# A nanobody against the plasmid maintenance system killer protein

An arginine on a helix, its charged tip standing among isoleucine and leucine side chains, was the landmark of this site on the bacterial plasmid maintenance system killer protein. Beside it ran a strand with backbone groups available for hydrogen bonding.

Target sequence: MNTKKVVITNKAIKDIKSLPKHIIINLRTWIATVNKIGLVNTRKLKGYHDEPLQGNRKGQRSVRLNKAYRAIYKQYDNGDIELSYIEVIEVNKHKY

Starting nanobody sequence: QVQLVESGGGSVQAGGSLRLSCAASGQISSFNAVGWFRQAPGKEREGVAALNLVFGETYYADSVKGRFTVSLDNAKNTVYLQMNSLKPEDTALYYCAAKSGRTSYEFEASDANYWGQGTQVTVSA

In silico complex, binder last:
Amino acid sequence: MNTKKVVITNKAIKDIKSLPKHIIINLRTWIATVNKIGLVNTRKLKGYHDEPLQGNRKGQRSVRLNKAYRAIYKQYDNGDIELSYIEVIEVNKHKY
Amino acid sequence: QVQLVESGGGSVQAGGSLRLSCAASGQISSFNAVGWFRQAPGKEREGVAALNLVFGETYYADSVKGRFTVSLDNAKNTVYLQMNSLKPEDTALYYCAAKSGRTSYEFEASDANYWGQGTQVTVSA
Repeated sequence: MNTKKVVITNKAIKDIKSLPKHIIINLRTWIATVNKIGLVNTRKLKGYHDEPLQGNRKGQRSVRLNKAYRAIYKQYDNGDIELSYIEVIEVNKHKY
Repeated sequence: QVQLVESGGGSVQAGGSLRLSCAASGQISSFNAVGWFRQAPGKEREGVAALNLVFGETYYADSVKGRFTVSLDNAKNTVYLQMNSLKPEDTALYYCAAKSGRTSYEFEASDANYWGQGTQVTVSA
């Protein structure tokens, strides 16, 4: 139950620096919310769609930043959160 | 190899102003944060002001809010600390610091990868 720190990987830093400004703002809002009320309570907020990942990414989670982007993170046993990378939510290309 | 070189320190009467500069040998935009720390004799080093370059935020210690302003001039590759309404307790050795690579969201002294040599600020009563 210790105070949490959000650790940002080299990959995530590169991803963040290339994001549109409004997505960066949404990410900052999520980090601030986690710092204020904790990760467990933040997951209860409907708009974030915080979900576990499956398969070869099992153990990681995603939080939605908007309809186009999500942040991939994991939580360590000490309560720290690691932002691993930001990815575009996959678009269905074959609908054309 | 990145070098940080501070300048602009000196002696000033209480209520006065100084502007510190930190010139970087590498592109400042490649860092995750840049900022200013200070250490007075017999005290631990403390954070003064910082620019978070990943998220575009500024941070100030409570003791300097409203009096100090940190800024960046990308064209000159230089970080500034404008210090107004100086007080005797602002007397310290001021360091420019920067971090890159994997890091926490906040800029703490233990995160810094690069340090300047420091510039002395002395504020007389």

All complexes described here were modelled, and every binding outcome was predicted from those models rather than measured. Numbering runs sequentially along each chain and follows no antibody scheme.

In the starting nanobody, Phe55 of CDR2 lay in a patch formed by target Ile8, Ile16, Ile24, Leu27, Ile31 and the landmark Arg28. Binder Val54 touched target Ile16, and binder Glu57 formed a salt bridge with Arg28. CDR3 followed the target strand, while Asn32 of CDR1 rested against target Ile13. Each mutant was made from, and compared with, the best design so far, called the incumbent.

## CDR3 along the target strand

The threonine 103 to lysine mutant seemed, in the model, to bind far less strongly than the incumbent. Binder Thr103 had made a backbone-to-backbone hydrogen bond with target Ile8, whereas the mutant could not be placed reliably. A long, charged side chain probably suited this hydrophobic spot poorly.

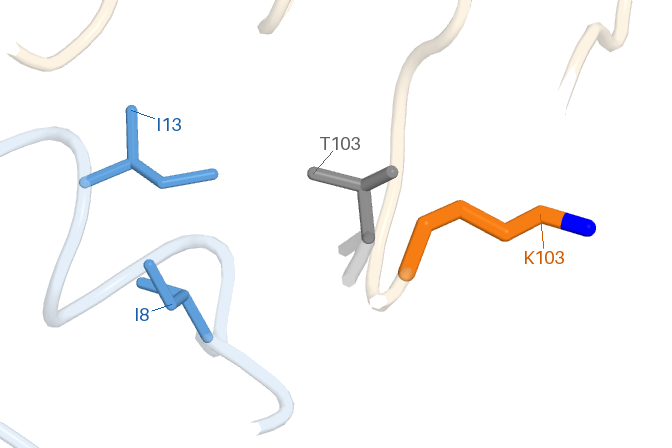
Threonine 103 to lysine near target Ile8 and Ile13, with the old side chain gray, the new one orange and target residues blue. In every panel, a dashed line is a polar contact in that particular model; only those that persist from model to model count as bonds in the text.

The arginine 102 to threonine mutant was predicted to bind about as tightly as the incumbent and was not kept. Threonine retained contact with target Thr9 and hydrogen-bonded to the backbone of Asn10, but gave up the arginine's packing against Val7 and salt bridge with Glu82. That bridge therefore appeared dispensable.

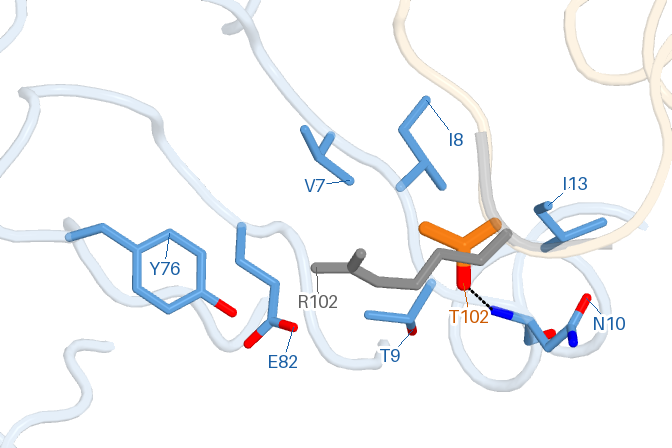
Arginine 102 to threonine, with target Val7, Thr9, Asn10 and Glu82.

For this binder, glycine 101 to arginine with tyrosine 105 to isoleucine was computed to be neutral, and the incumbent stayed. Position 101 still only grazed the target. Isoleucine lost the tyrosine's backbone bond to target Val6 and contact with Ile8, lying against Arg28 and Ile31. New packing between binder Thr103 and target Ile8 may have compensated.

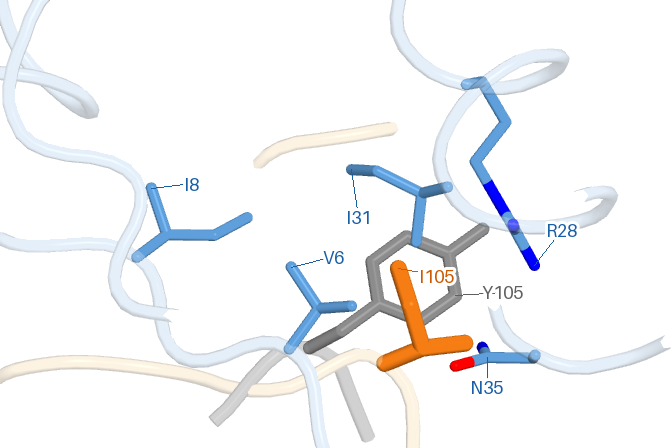
Tyrosine 105 to isoleucine, with target Val6, Ile8, Arg28 and Ile31.

## CDR2 and the hydrophobic patch

The mutant combining phenylalanine 55 to leucine and glycine 56 to aspartate seemed, by prediction, to bind more strongly, and it became the incumbent. Leucine reached the same target patch except for Ile24, and both new residues hydrogen-bonded through their backbones to target Arg28. Binder Tyr105 also gained contact with target Ala32. These gains apparently outweighed the loss of the binder's Glu57 bridge to Arg28 and its Arg102 contact with target Val7, though neither mutation could be credited alone.

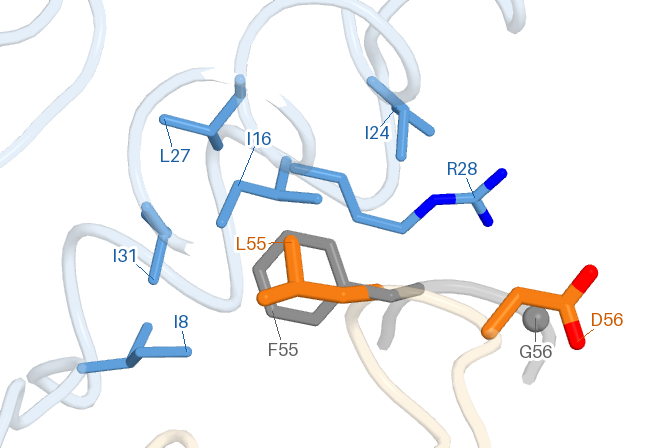
Phenylalanine 55 to leucine and glycine 56 to aspartate, with target Ile8, Ile16, Ile24, Leu27, Arg28 and Ile31.

The leucine 55 to tryptophan mutant was predicted to bind far less tightly than the incumbent. Leucine had nestled among the target's aliphatic side chains, but tryptophan yielded no trustworthy complex. Its double ring was plausibly too bulky for the patch.

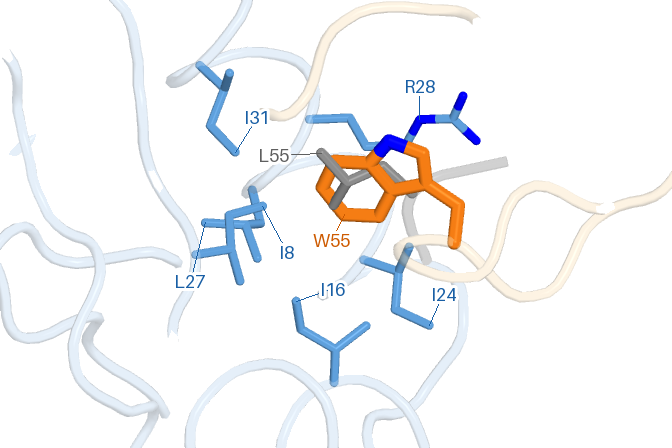
Leucine 55 to tryptophan, with target Ile8, Ile16, Leu27, Arg28 and Ile31.

## CDR3 near target Lys5 and Asn10

Changing serine 104 to glutamate was computed to hinder binding. Glutamate replaced serine's hydrogen bond to target Lys5 with a salt bridge, but binder Asp111 lost its own bridge to that lysine, and binder Tyr105 left target Ala32. The new acid may simply have competed with an existing partner.

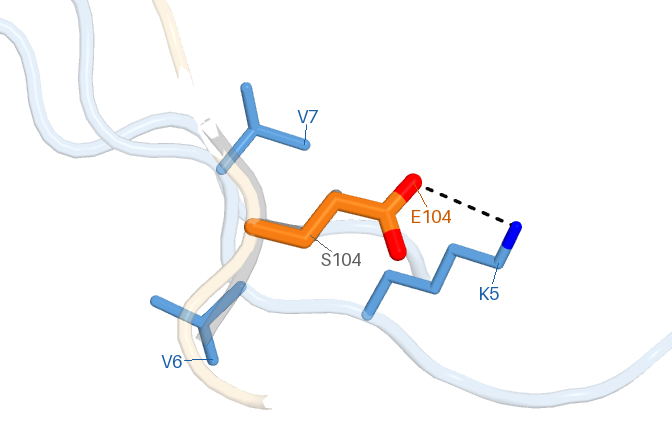
Serine 104 to glutamate, with target Lys5, Val6 and Val7.

In the model, the glycine 101 to alanine mutant appeared to bind far less strongly than the incumbent. Either residue merely brushed target Asn10 and Ile13. Elsewhere, binder Glu106 and Asp111 lost their respective bonds to target Asn35 and Lys5, while binder Asp56 gained a salt bridge to target Lys21 and Arg102 regained target Val7. The contacts did not clearly explain so large a drop, and crowding alone seemed unlikely, since arginine had been tolerated here in a double mutant.

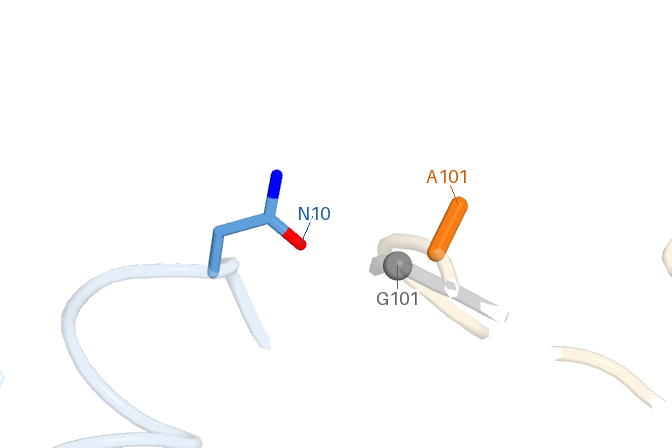
Glycine 101 to alanine, with target Asn10.

## The loops around target Ile13 and Ile16

The mutant carrying valine 54 to threonine and leucine 55 to arginine was predicted to bind far less tightly. Binder Val54 had covered target Ile13 and Ile16, with Leu55 in the adjoining patch, and no dependable arrangement emerged for their replacements. Putting polar groups against this greasy surface was the likely cost, though the share of each was unknown.

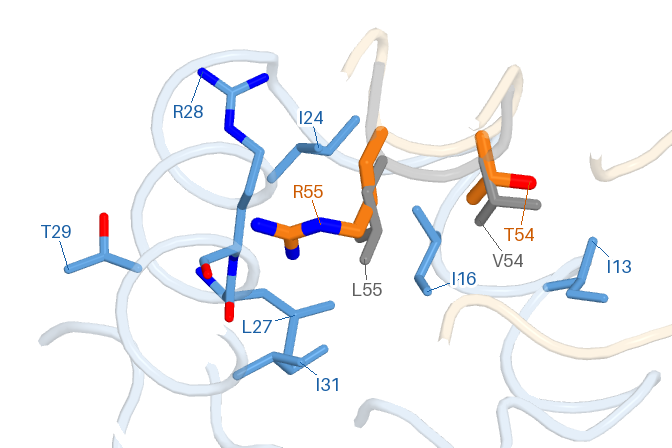
Valine 54 to threonine and leucine 55 to arginine, laid onto the earlier design's pose, with target Ile13, Ile16, Leu27 and Arg28.

In CDR1, asparagine 32 to isoleucine was computed to hinder binding severely. Isoleucine still touched target Ile13, but binder Leu55 lost target Ile8 and binder Tyr105 lost target Ala32. A seemingly good hydrophobic match may thus have shifted how the other loops sat.

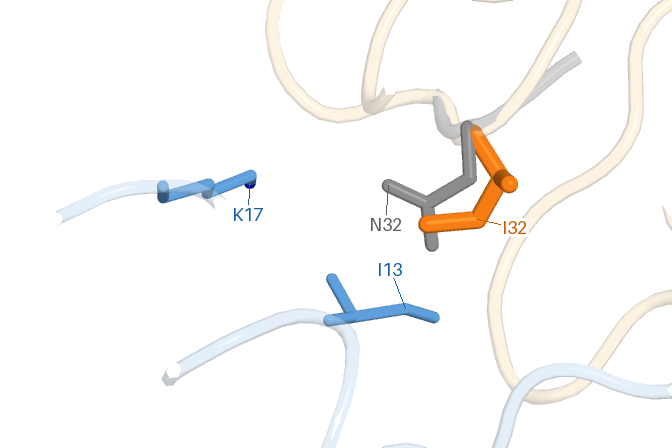
Asparagine 32 to isoleucine, with target Ile13 and Lys17.

With valine 54 to lysine and arginine 102 to proline, the modelled nanobody seemed to bind far less strongly than the incumbent. Its position on the target was uncertain. Lysine brought charge to where valine had met target Ile13 and Ile16, and proline constrained a backbone that had bonded to target Asn10. Either could have been responsible.

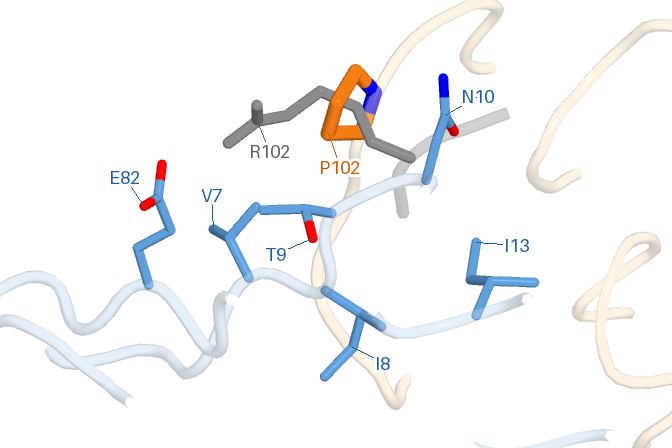
Arginine 102 to proline, with target Thr9, Asn10 and Glu82.

The leucine 55 to proline mutant was predicted to bind far less tightly, and it gave no reliable complex. Proline probably could not match leucine's reach into the patch, and its ring may have distorted the backbone that bonded to target Arg28.

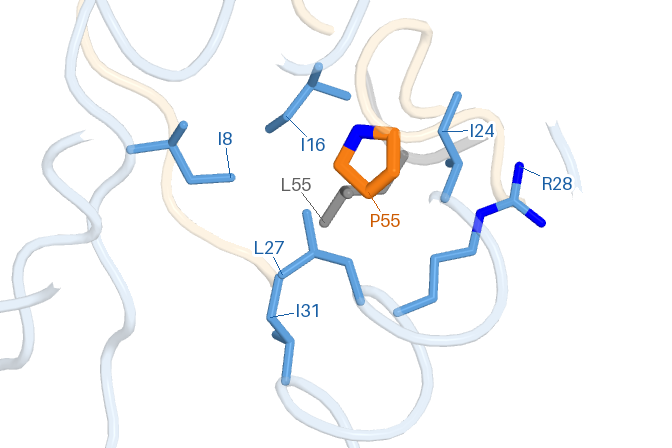
Leucine 55 to proline, with target Ile8, Leu27, Arg28 and Ile31.

For this binder, asparagine 32 to leucine was expected to hinder binding greatly. Asparagine had leaned on target Ile13, but the mutant could not be positioned with any certainty. Together with the isoleucine result, this suggested that position 32 disfavored aliphatic side chains despite its hydrophobic neighbor.

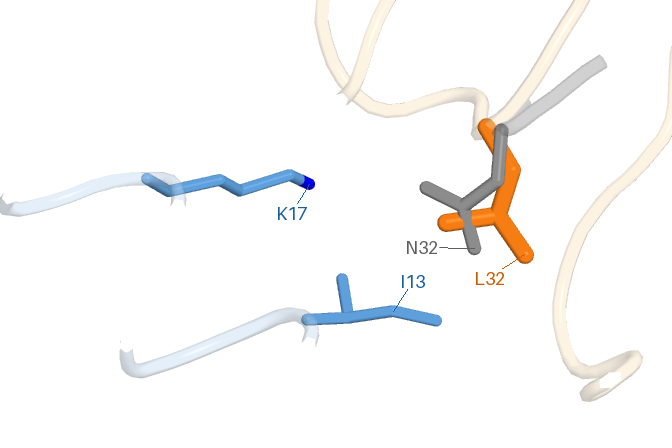
Asparagine 32 to leucine, with target Ile13 and Lys17.

## CDR2 and CDR3 across helix and strand

The mutant pairing glutamate 57 to aspartate with serine 104 to alanine appeared in the model to bind more strongly, and both mutations were carried forward. The shorter acid still lay against target Arg28. Alanine kept contact with target Lys5 without serine's hydrogen bond, and binder Glu106 gained packing against target Asn35. Smaller side chains may have allowed a closer fit, but their separate effects were not resolved.

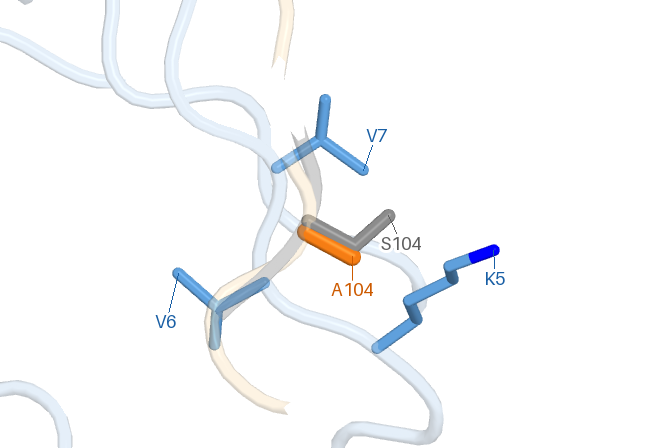
Serine 104 to alanine, with target Lys5, Val6 and Val7.

The double mutant of asparagine 32 to arginine and tyrosine 105 to asparagine was predicted to bind far less tightly than the new incumbent. Binder Arg32 still touched target Ile13. At position 105, tyrosine's packing against target Ile31, Ala32 and Asn35 gave way to contact with Lys5 and hydrogen bonds to Asn35 and the backbone of Lys4 and Val6. Binder Arg102 shifted from target Asn10 and Glu82 to Ile8, and binder Val54 lost target Ile16. The added hydrogen bonds apparently did not repay this rearrangement.

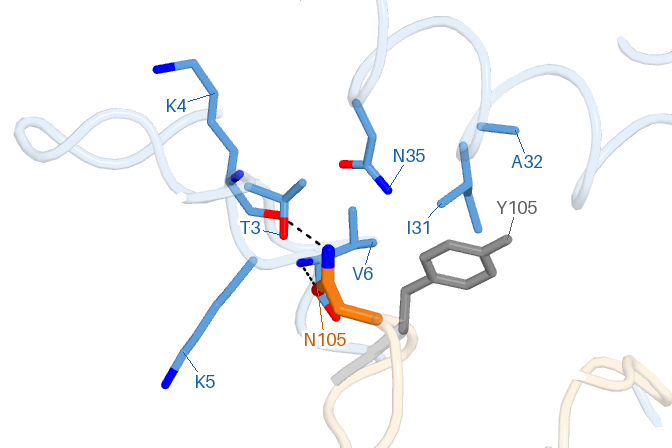
Tyrosine 105 to asparagine, with target Lys4, Lys5, Val6, Ile31, Ala32 and Asn35.

Together, leucine 55 to tryptophan and arginine 102 to alanine were computed to hinder binding severely, leaving no credible placement. Alanine could not reproduce the salt bridge to target Glu82, but tryptophan alone had already caused a large drop, so crowding in the patch may have sufficed.

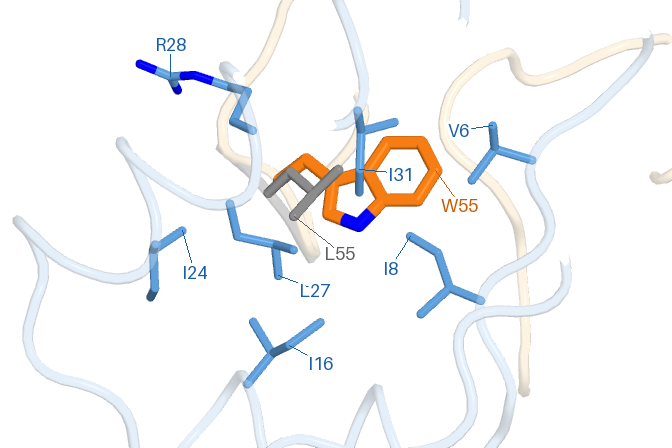
Leucine 55 to tryptophan, laid onto the earlier design's pose, with target Ile8, Leu27, Arg28 and Ile31.

The threonine 103 to isoleucine mutant seemed, by prediction, to bind more strongly and took over as incumbent. It preserved the backbone hydrogen bond with target Ile8 and added packing against the same residue. Isoleucine is branched like threonine but wholly nonpolar, which probably suited a spot where lysine had fared badly.

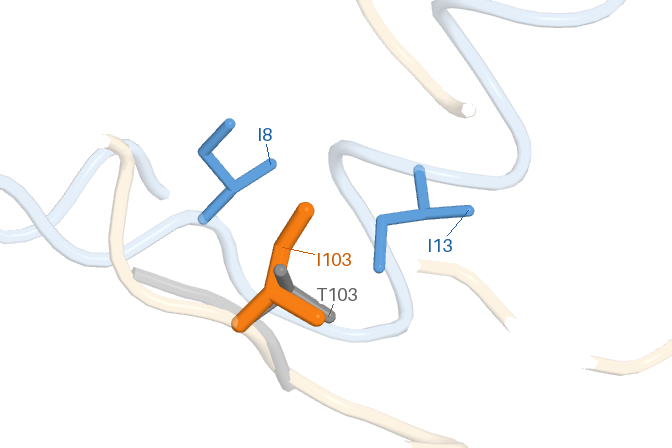
Threonine 103 to isoleucine, with target Ile8 and Ile13.

## The polar rim at target Lys17, Arg28 and Asn35

The asparagine 32 to aspartate mutant was predicted to bind about as tightly as the incumbent and was not adopted. Aspartate, polar and shaped like asparagine, stayed against target Ile13 and added a salt bridge with Lys17, while packing shifted elsewhere. The cost of stripping water from the charges may have cancelled the bridge's benefit.

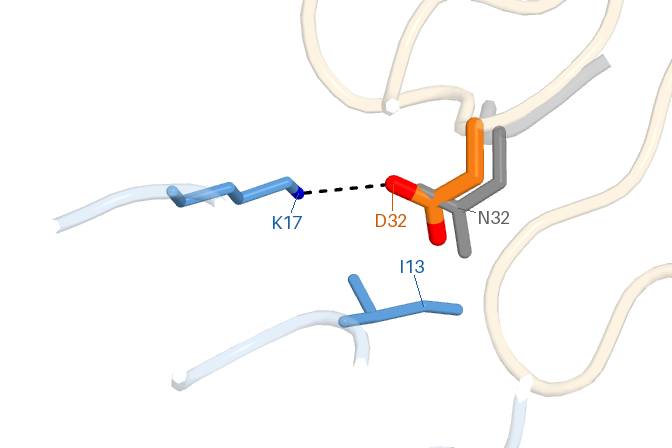
Asparagine 32 to aspartate, with target Ile13 and Lys17.

For this binder, aspartate 57 to glutamate with glutamate 106 to arginine was computed to be neutral, so the incumbent stood. Position 57 stayed against target Arg28, the new arginine only skimmed target Asn35, and binder Leu55 lost target Ile31. The former hydrogen bond to Asn35 seemed inessential, at least in this pairing.

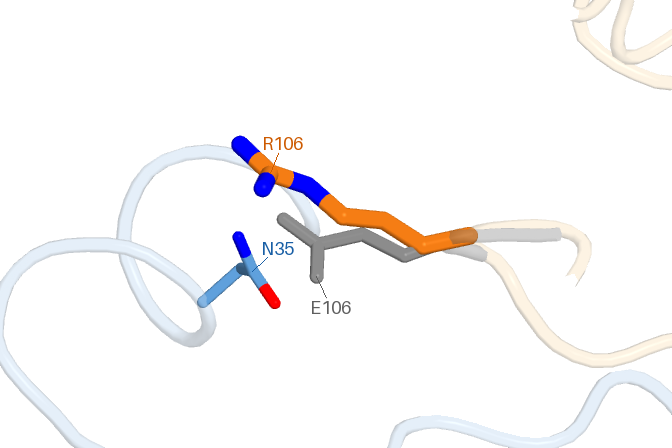
Glutamate 106 to arginine, with target Asn35.

The aspartate 57 to isoleucine mutant appeared in the model to bind less strongly than the incumbent. Contact with target Arg28 persisted, but binder Leu55 exchanged target Ile31 for Ile16, and binder Tyr105 lost target Ala32 and Asn35. An acid may have suited the arginine's positive surroundings better, even without a direct salt bridge.

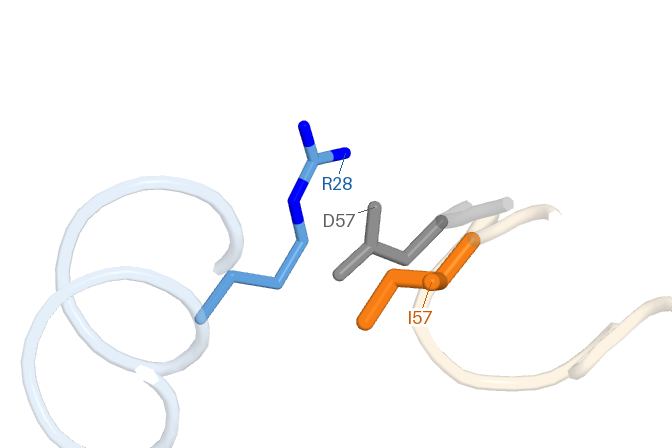
Aspartate 57 to isoleucine, with target Arg28.

## The whole interface

The best design carried phenylalanine 55 to leucine, glycine 56 to aspartate, glutamate 57 to aspartate, threonine 103 to isoleucine and serine 104 to alanine. It was predicted to bind far more strongly than the starting nanobody, and its interface was modelled with confidence.

Final sequence: QVQLVESGGGSVQAGGSLRLSCAASGQISSFNAVGWFRQAPGKEREGVAALNLVLDDTYYADSVKGRFTVSLDNAKNTVYLQMNSLKPEDTALYYCAAKSGRIAYEFEASDANYWGQGTQVTVSA

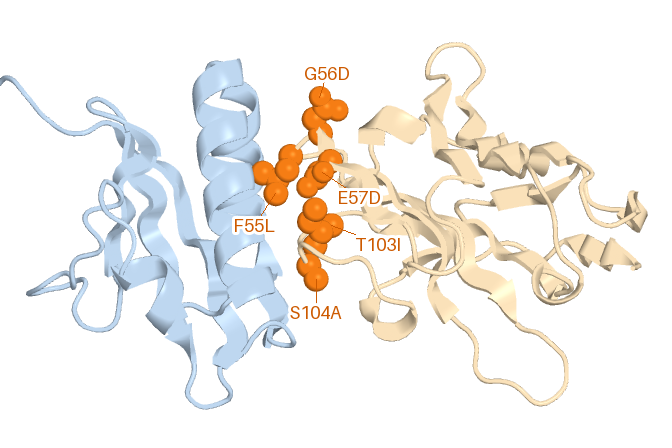
The final complex, with the target pale blue, the binder pale orange and side chains that differ from the start as orange spheres.

The predictions favored a binder that covered the target's hydrophobic patch with CDR2 and paired with its strand through CDR3. In CDR2, that meant valine at 54, a medium aliphatic side chain at 55, backbone bonds from Leu55 and Asp56 to target Arg28, and an acid at 57. In CDR3, it meant a branched hydrophobic residue at 103 against target Ile8 and a small one at 104, leaving target Lys5 to binder Asp111. Position 105 appeared to want a side chain able to pack against target Ile31, and CDR1 did best with asparagine or aspartate at 32.

The predictions disfavored tryptophan or proline at binder position 55, lysine at 103, glutamate at 104, alanine at 101 and aliphatic residues at 32 or 57. Polar replacements at 54 and 55 also fared badly, though only double mutants tested them. New salt bridges were a poor guide to predicted improvement, and well-fitted packing alongside backbone hydrogen bonds was a better one.